Designing a minibinder for a DUF2867 domain-containing protein

The target is a DUF2867 domain-containing protein from an Acidobacteriota bacterium.

Target sequence: MLIDEFLPKWDARERHSIKVNAPIDEVCRAMRQMDLRRARLTNFLLKLRGISAPADFSIADLLKMRFVILAEEPDKEIVLGLTGKFWQPDGNLIRVERDDFIHFDKPGYAKAAWNFSLFETADGAIRLNTETRIFCTDAASRIYFRLYWFFIGAFSGLIRREILLVIKQTAESNYRRQPGGF

Starting binder sequence: DDDDDDDDDDDDDDDDDEAEEKEERMDEYEELLKYLDKNQIKSMLITLLMIYSDQKVLLKELKKDPDYKEEAEELEKIIKFHEKFIERIIKNLQ

Structure prediction before any mutation:
């Protein structure tokens, strides 16, 4: 997994998966472009950051929110990075580019790696996975983050499951349209 | 849903275990406050209260939408748990 190359050690980890009954190319397309306006929990989080969810939300919109693409492997995995002081009201996000991410160790920060990954299951469906790892750069940050994560962790889980559901619904809906003609 | 397994409806057998696990987790997180001074605890409390307030607003919106009934129930449990922790943080400042 590419995420292991960028953040092999972590202070917190969150994993979710969903089964998608569509071809891998439809799942990849839906993963990269989705309508988050139907995702009320996610849209609420974006509004807290002053971001309106567009009808056609994409990876480019994540980059506007200070995410960085760390790595991609077509049809298999994409890894995004985010760095900041997440426990502060404004998140205090900073830009740490791909080439600096692994070695970034300035005290007082957390590094997050967030992926989506795909594989075919034994029954021929696609398993869409998402994993978030967080690593704190010093002991004080680890304390702040642990308290913060106690509040936000379960809520983050709700958000992640909603995102997976939107991707599933988009991919399966698009796939049904092709055979039936519309 | 996927599979089936409705295997058995145990009504409330796990309530004591679940509550004890939540209490142990709150105790663990409360111990972290000992590594912070009062100003650091107050700063953290501000962030947590902002999150709590926004979650309550979201819960009101989700309750209006039957398609989000399960998410609203889950969020309500999350908020209730957070209220207890906020009370503990406030006691640590007194």
């Amino acid at each position: 997994m590419l995420i292991d190359e960028f953040l092999p050690k972590w202070d917190a980890r969150e994993r979710h998966s969903i089964k998608v009954n569509a071809p891998i190319d439809e799942v990849c397309r839906a993963m990269r472009q989705m309508d988050l306006r139907r995702a009320r929990l996610t849209n609420f989080l974006l509004k807290l950051r002053g971001i309106s969810a567009p009808a056609d939300f994409s990876i480019a919109d994540l980059l506007k929110m200070r995410f960085v693409i760390l790595a991609e492997e077509p049809d298999k995995e994409i890894v995004l990075g985010l760095t900041g002081k997440f426990w502060q009201p404004d998140g205090n996000l900073i830009r740490v580019e791909r080439d600096d991410f692994i070695h970034f160790d300035k005290p007082g920060y957390a590094k997050a790696a967030w992926n989506f990954s795909l594989f075919e299951t034994a029954d021929g469906a696609i398993r869409l996975n998402t994993e978030t790892r967080i690593f704190c750069t010093d002991a004080a940050s680890r304390i702040y983050f642990r308290l913060y994560w106690f509040f936000i962790g379960a809520f983050s889980g709700l958000i992640r499951r909603e995102i997976l559901l939107v991707i599933k619904q988009t991919a399966e809906s698009n796939y049904r349209r092709q055979p039936g003609g519309f | 849903d996927d599979d089936d397994d409705d295997d058995d409806d145990d009504d409330d057998d796990d309530d004591d275990d679940e509550a004890e696990e939540k209490e142990e987790r709150m105790d663990e997180y409360e111990e972290l406050l000992k590594y912070l001074d009062k100003n650091q605890i107050k700063s953290m409390l501000i962030t947590l209260l902002m999150i709590y307030s926004d979650q309550k607003v979201l819960l009101k919106e989700l309750k209006k939408d039957p398609d989000y009934k399960e998410e609203a129930e889950e969020l309500e449990k999350i908020i209730k748990f957070h209220e207890k922790f906020i009370e503990r943080i406030i006691k640590n400042l007194q």

All structures and effects on binding here are a computational model's best guesses, not measurements.

1. The predicted outcome of E to V at position 74 is no real change in binding. In the binder's third helix, E74 lies against target L158 and forms a salt bridge with target R161. Valine keeps only the nonpolar contact, so the bridge appears dispensable. The starting design remains the parent sequence.

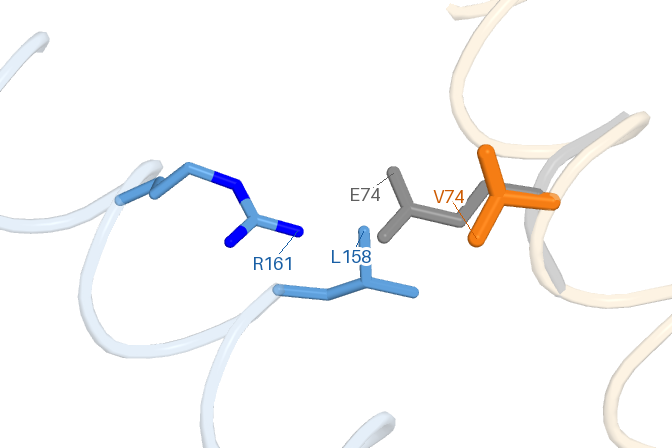
E to V at binder position 74 near target L158 and R161, with the old side chain gray, the new one orange and target residues blue. These views use one predicted model apiece and draw its polar contacts as dashes; the text goes by what most predictions agree on, which may be fewer bonds.

2. Computationally, the binder carrying Q to M at position 40 and Y to L at position 68 binds comparably to the parent sequence. In the second helix, M40 still touches target Y144 but gives up glutamine's hydrogen bond. In a loop, L68 only grazes target R40, losing tyrosine's hydrogen bonds to target E162 and the R38 and R40 backbone. These polar links may add little, and the parent sequence stands.

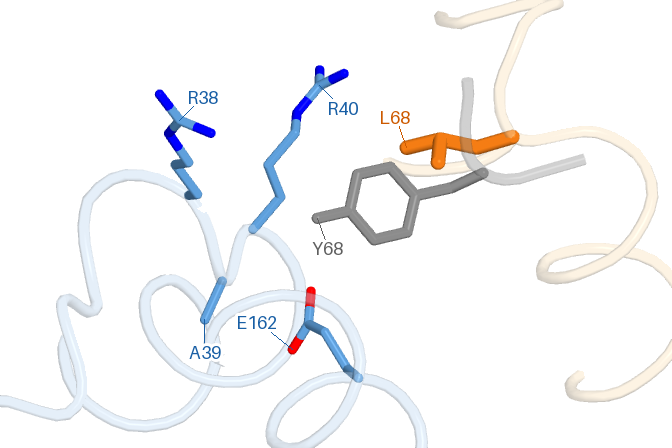
Y to L at position 68, with target R38, R40 and E162.

3. There is reason to expect that D to E at position 65 with H to I at position 82 makes binding much weaker. Loop residue 65 keeps its salt bridge to target R40. In the third helix, I82 touches target F151 but cannot make histidine's hydrogen bond to its backbone, and binder M26, F85 and I86 lose contacts with target F150 or F151. Disturbance of this aromatic patch is a plausible cause, though neither change is isolated. Both are dropped.

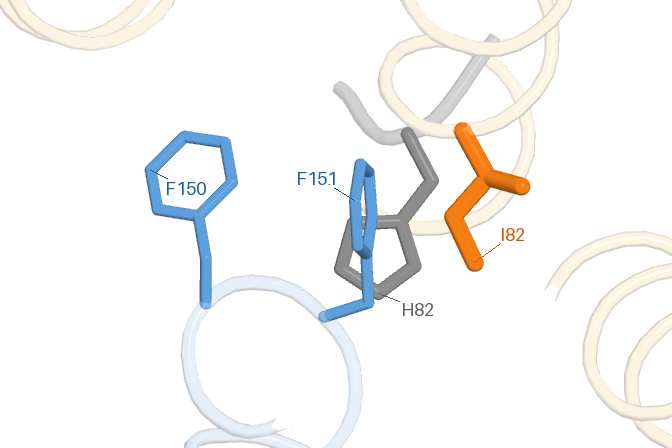
H to I at position 82, with target F150 and F151.

4. The predicted outcome of L to H at position 58 is a loss of binding, so leucine stays. This second-helix residue sits among target L41, F44 and F155. Histidine keeps all three contacts and adds a hydrogen bond to the L41 backbone, which probably fails to repay the cost of burying a polar ring among greasy side chains.

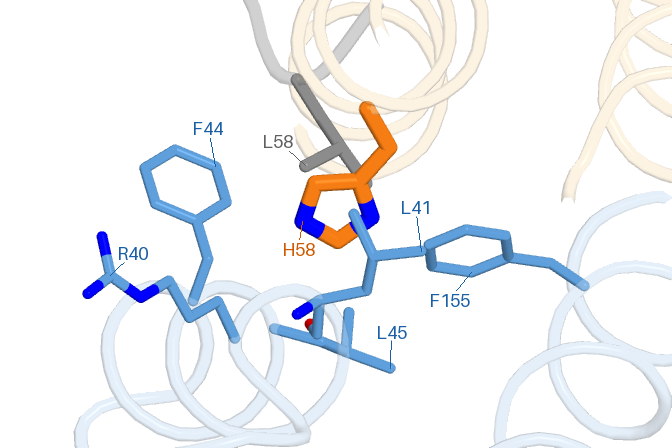
L to H at position 58, with target L41, F44 and F155.

5. Computationally, the mutant with I to L at position 86 binds about as well as the parent sequence. Either isomer rests on target F151 from the third helix, suggesting that the exact branching matters little. I86 is retained.

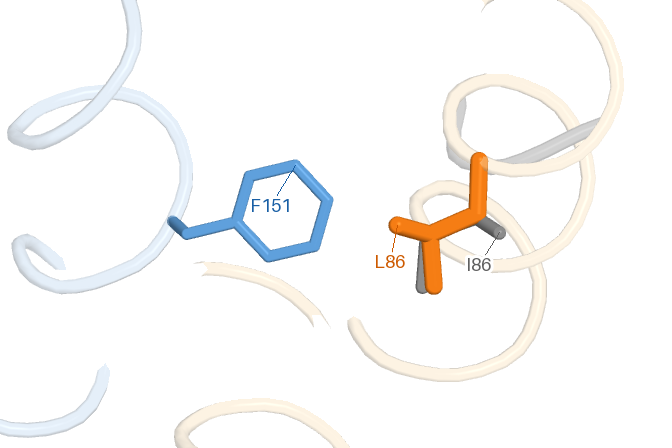
I to L at position 86, with target F151.

6. We can expect M to F at position 44 with L to F at position 58 to leave binding neither stronger nor weaker. In the second helix, F44 of the binder trades target W87 for Y148 while keeping Y144 and L147. Binder F58 holds leucine's contacts and also reaches target L158. Neither is adopted, but the tolerated ring at 58 suggests that histidine's difficulty is polarity rather than size.

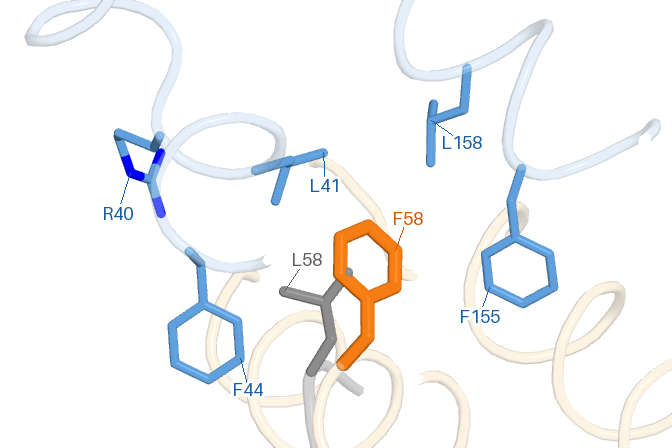
L to F at position 58, with target L41, F44, F155 and L158.

7. The predicted outcome of Y to F at position 29 with L to W at position 33 is weaker binding. Both lie in the first helix. F29 stays on target F150 but shifts from target R146 to L147, while W33 loses leucine's contact with L147 and finds no lasting replacement. Tryptophan may be too bulky there, although the pair cannot be separated. The mutant is set aside.

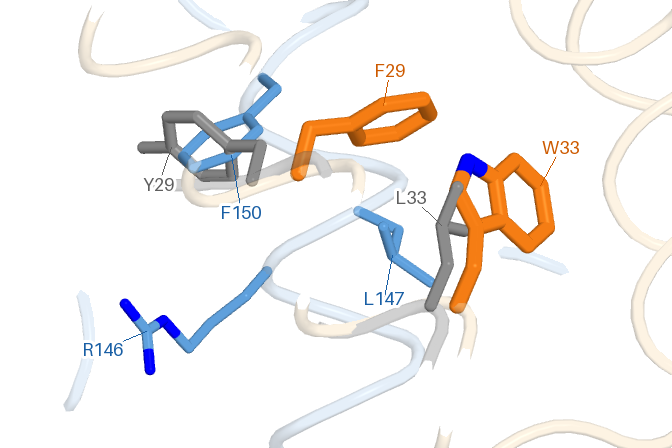
Y to F at position 29 and L to W at position 33, with target R146, L147 and F150.

8. Computationally, the binder carrying L to N at position 48 binds less favorably than the parent sequence. From the second helix, leucine presses against target F151, which asparagine hardly reaches. A small polar amide is likely a poor cover for an aromatic ring, and binder L48 is kept.

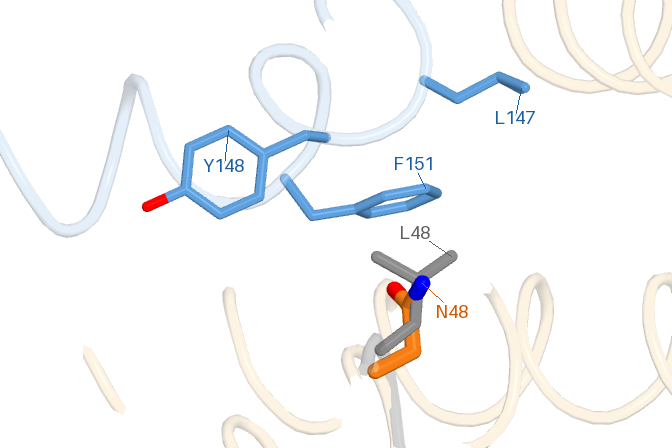
L to N at position 48, with target L147, Y148 and F151.

9. There is reason to expect that E to D at position 28 leaves binding much as it is. Glutamate in the first helix forms a salt bridge with target R146, whereas the shorter aspartate has no regular partner. Again a salt bridge seems expendable, perhaps because water competes for the charges. The parent sequence is unchanged.

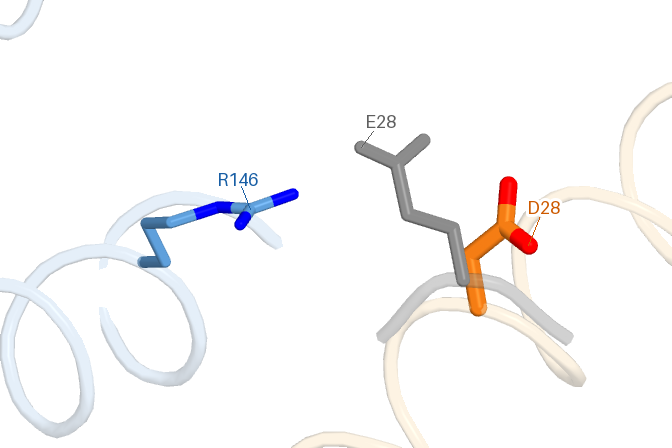
E to D at position 28, with target R146.

10. The predicted outcome of Q to L at position 40 with I to V at position 78 is a loss of binding, and neither is kept. L40 touches target Y144 without glutamine's hydrogen bond. In the third helix, I78 covers target A154 and L158, but the smaller valine only brushes A154. Mutant 2 tolerates losing the same hydrogen bond, so reduced packing at 78 is the likelier cause, though unproven.

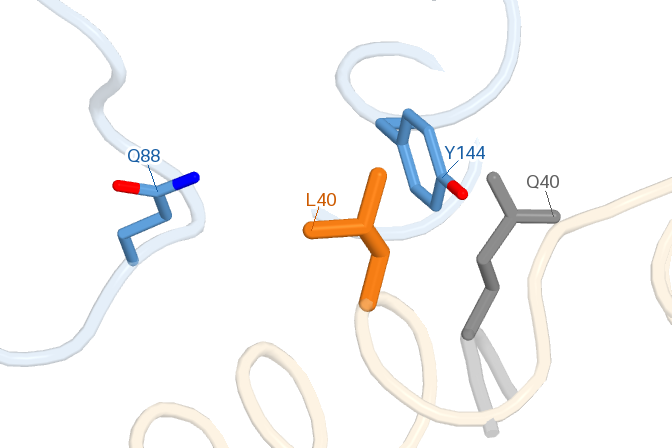
Q to L at position 40, with target Q88 and Y144.

11. Computationally, the binder carrying Y to W at position 29 and H to I at position 82 binds far less favorably than the parent sequence. W29 leaves target R146 and spreads over L147, F150 and F151, while I82 again lacks the hydrogen bond to the target F151 backbone. Both mutants containing I82 fare very poorly in prediction, which casts suspicion on it, but it is never tested alone. Neither change is carried forward.

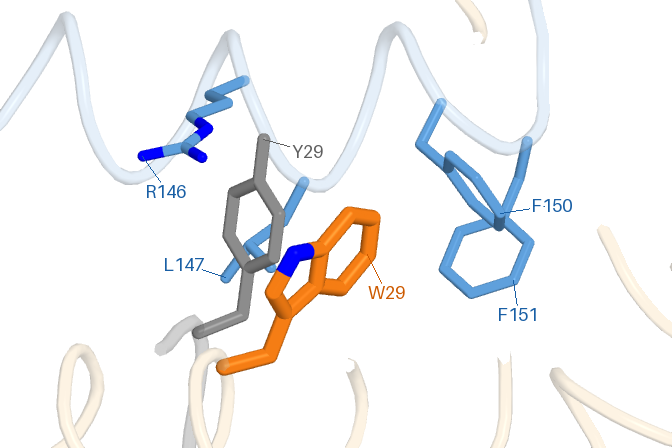
Y to W at position 29, with target R146, L147, F150 and F151 and the old binder overlaid on the new pose.

12. There is reason to expect that Y to K at position 29 with E to Y at position 61 makes binding stronger. K29 keeps only the contact with target F150, presumably through its hydrocarbon stem. In the second helix, E61 has no consistent partner, whereas Y61 lies against target F44. Binder Q55 gains a hydrogen bond to the target F151 backbone as H82 loses its own, so that particular H82 bond is not essential. The new aromatic packing may explain the gain, but neither change can claim it alone. This mutant becomes the parent sequence.

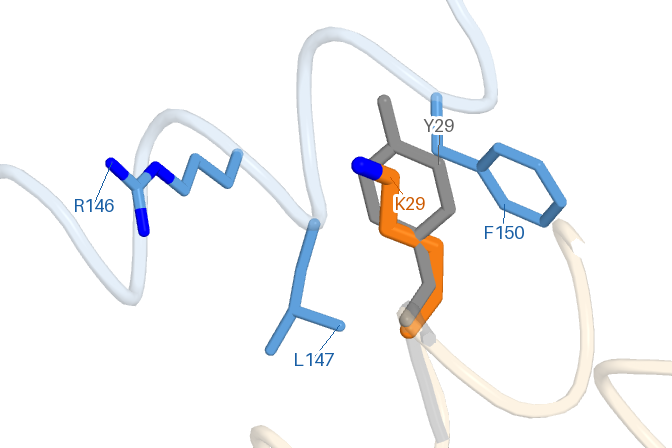
Y to K at position 29, with target R146, L147 and F150.

13. The predicted outcome of M to L at position 44 is essentially unchanged binding. Methionine now touches target W87, Y144, L147 and Y148, and leucine only L147. Binder T47 gains contacts with target Q88 and P89, which may compensate, though binder Q55 and H82 lose hydrogen bonds to the target backbone. The contacts do not fully explain the tie, and M44 stays.

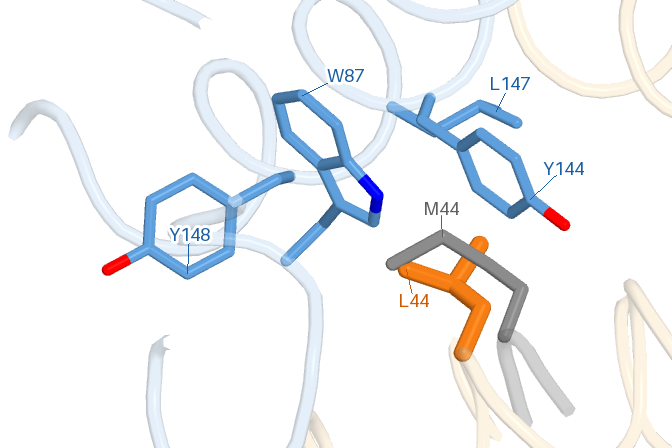
M to L at position 44, with target W87, Y144, L147 and Y148.

14. Computationally, the mutant with F to I at position 81 binds more favorably than the parent sequence and replaces it. Both side chains meet target F150 from the third helix. With isoleucine, binder K22 also packs against F150 and hydrogen-bonds to its backbone, and binder E71 reaches target L158. The smaller residue may let the first helix settle closer.

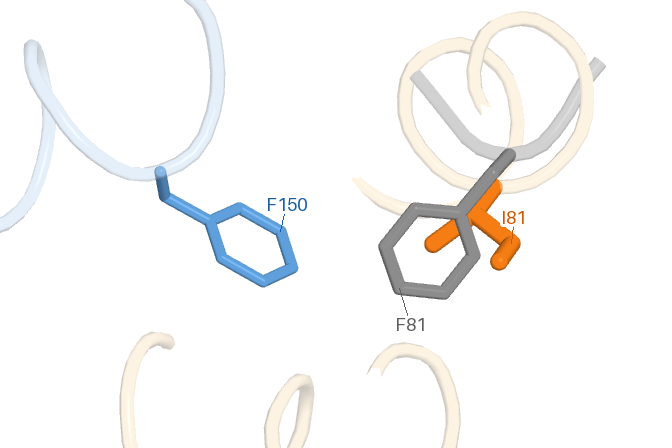
F to I at position 81, with target F150.

15. We can expect D to T at position 7 with Q to A at position 55 to make little difference to binding. Position 7, in the binder's acidic tail, makes no sustained target contact either way. In the second helix, A55 still touches target F155 but loses the hydrogen bond to the F151 backbone, apparently at little cost. The parent sequence is retained.

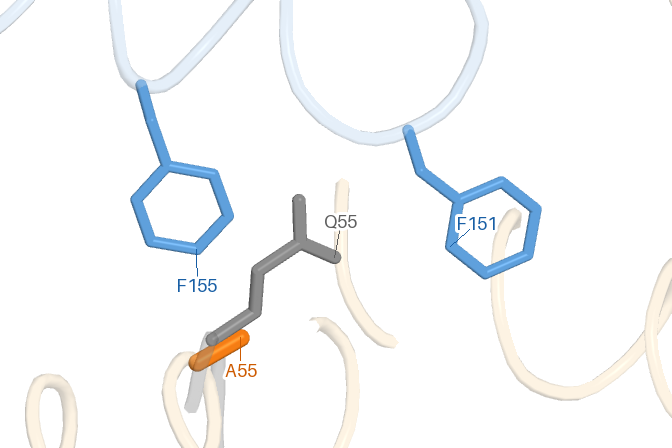
Q to A at position 55, with target F151 and F155.

The best design is mutant 14, which carries Y to K at position 29, E to Y at position 61 and F to I at position 81. It is predicted to bind far better than the starting design, through a confidently modelled interface.

Final binder sequence: DDDDDDDDDDDDDDDDDEAEEKEERMDEKEELLKYLDKNQIKSMLITLLMIYSDQKVLLKYLKKDPDYKEEAEELEKIIKIHEKFIERIIKNLQ

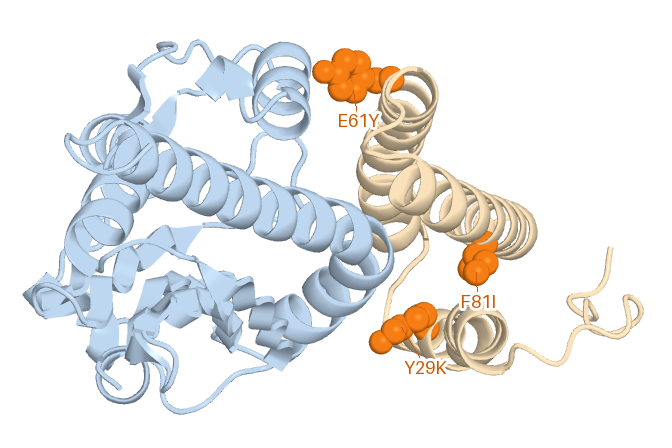
The final complex, with the target pale blue, the binder pale orange and side chains that differ from the start as orange spheres.

The predictions favor a binder that covers this target's hydrophobic helices with well-fitted nonpolar side chains. Around target F150 and F151, they favor leucine at binder position 48, isoleucine over phenylalanine at 81, and isoleucine or leucine at 86. Histidine at 82 and leucine at 33, beside target L147, are prudent to keep, though the evidence comes from paired changes. On the patch formed by target L41, F44 and F155, position 58 calls for a hydrophobic residue, and tyrosine at 61 is favored together with lysine at 29. Position 44 accepts several nonpolar shapes, while 78 probably needs isoleucine's reach toward target A154.

The salt bridges from binder positions 28 and 74 and the hydrogen bonds from 40, 55 and 68 appear optional. The predictions argue against polar residues at 48 and 58 and, less certainly, against tryptophan at 33, valine at 78 and isoleucine at 82.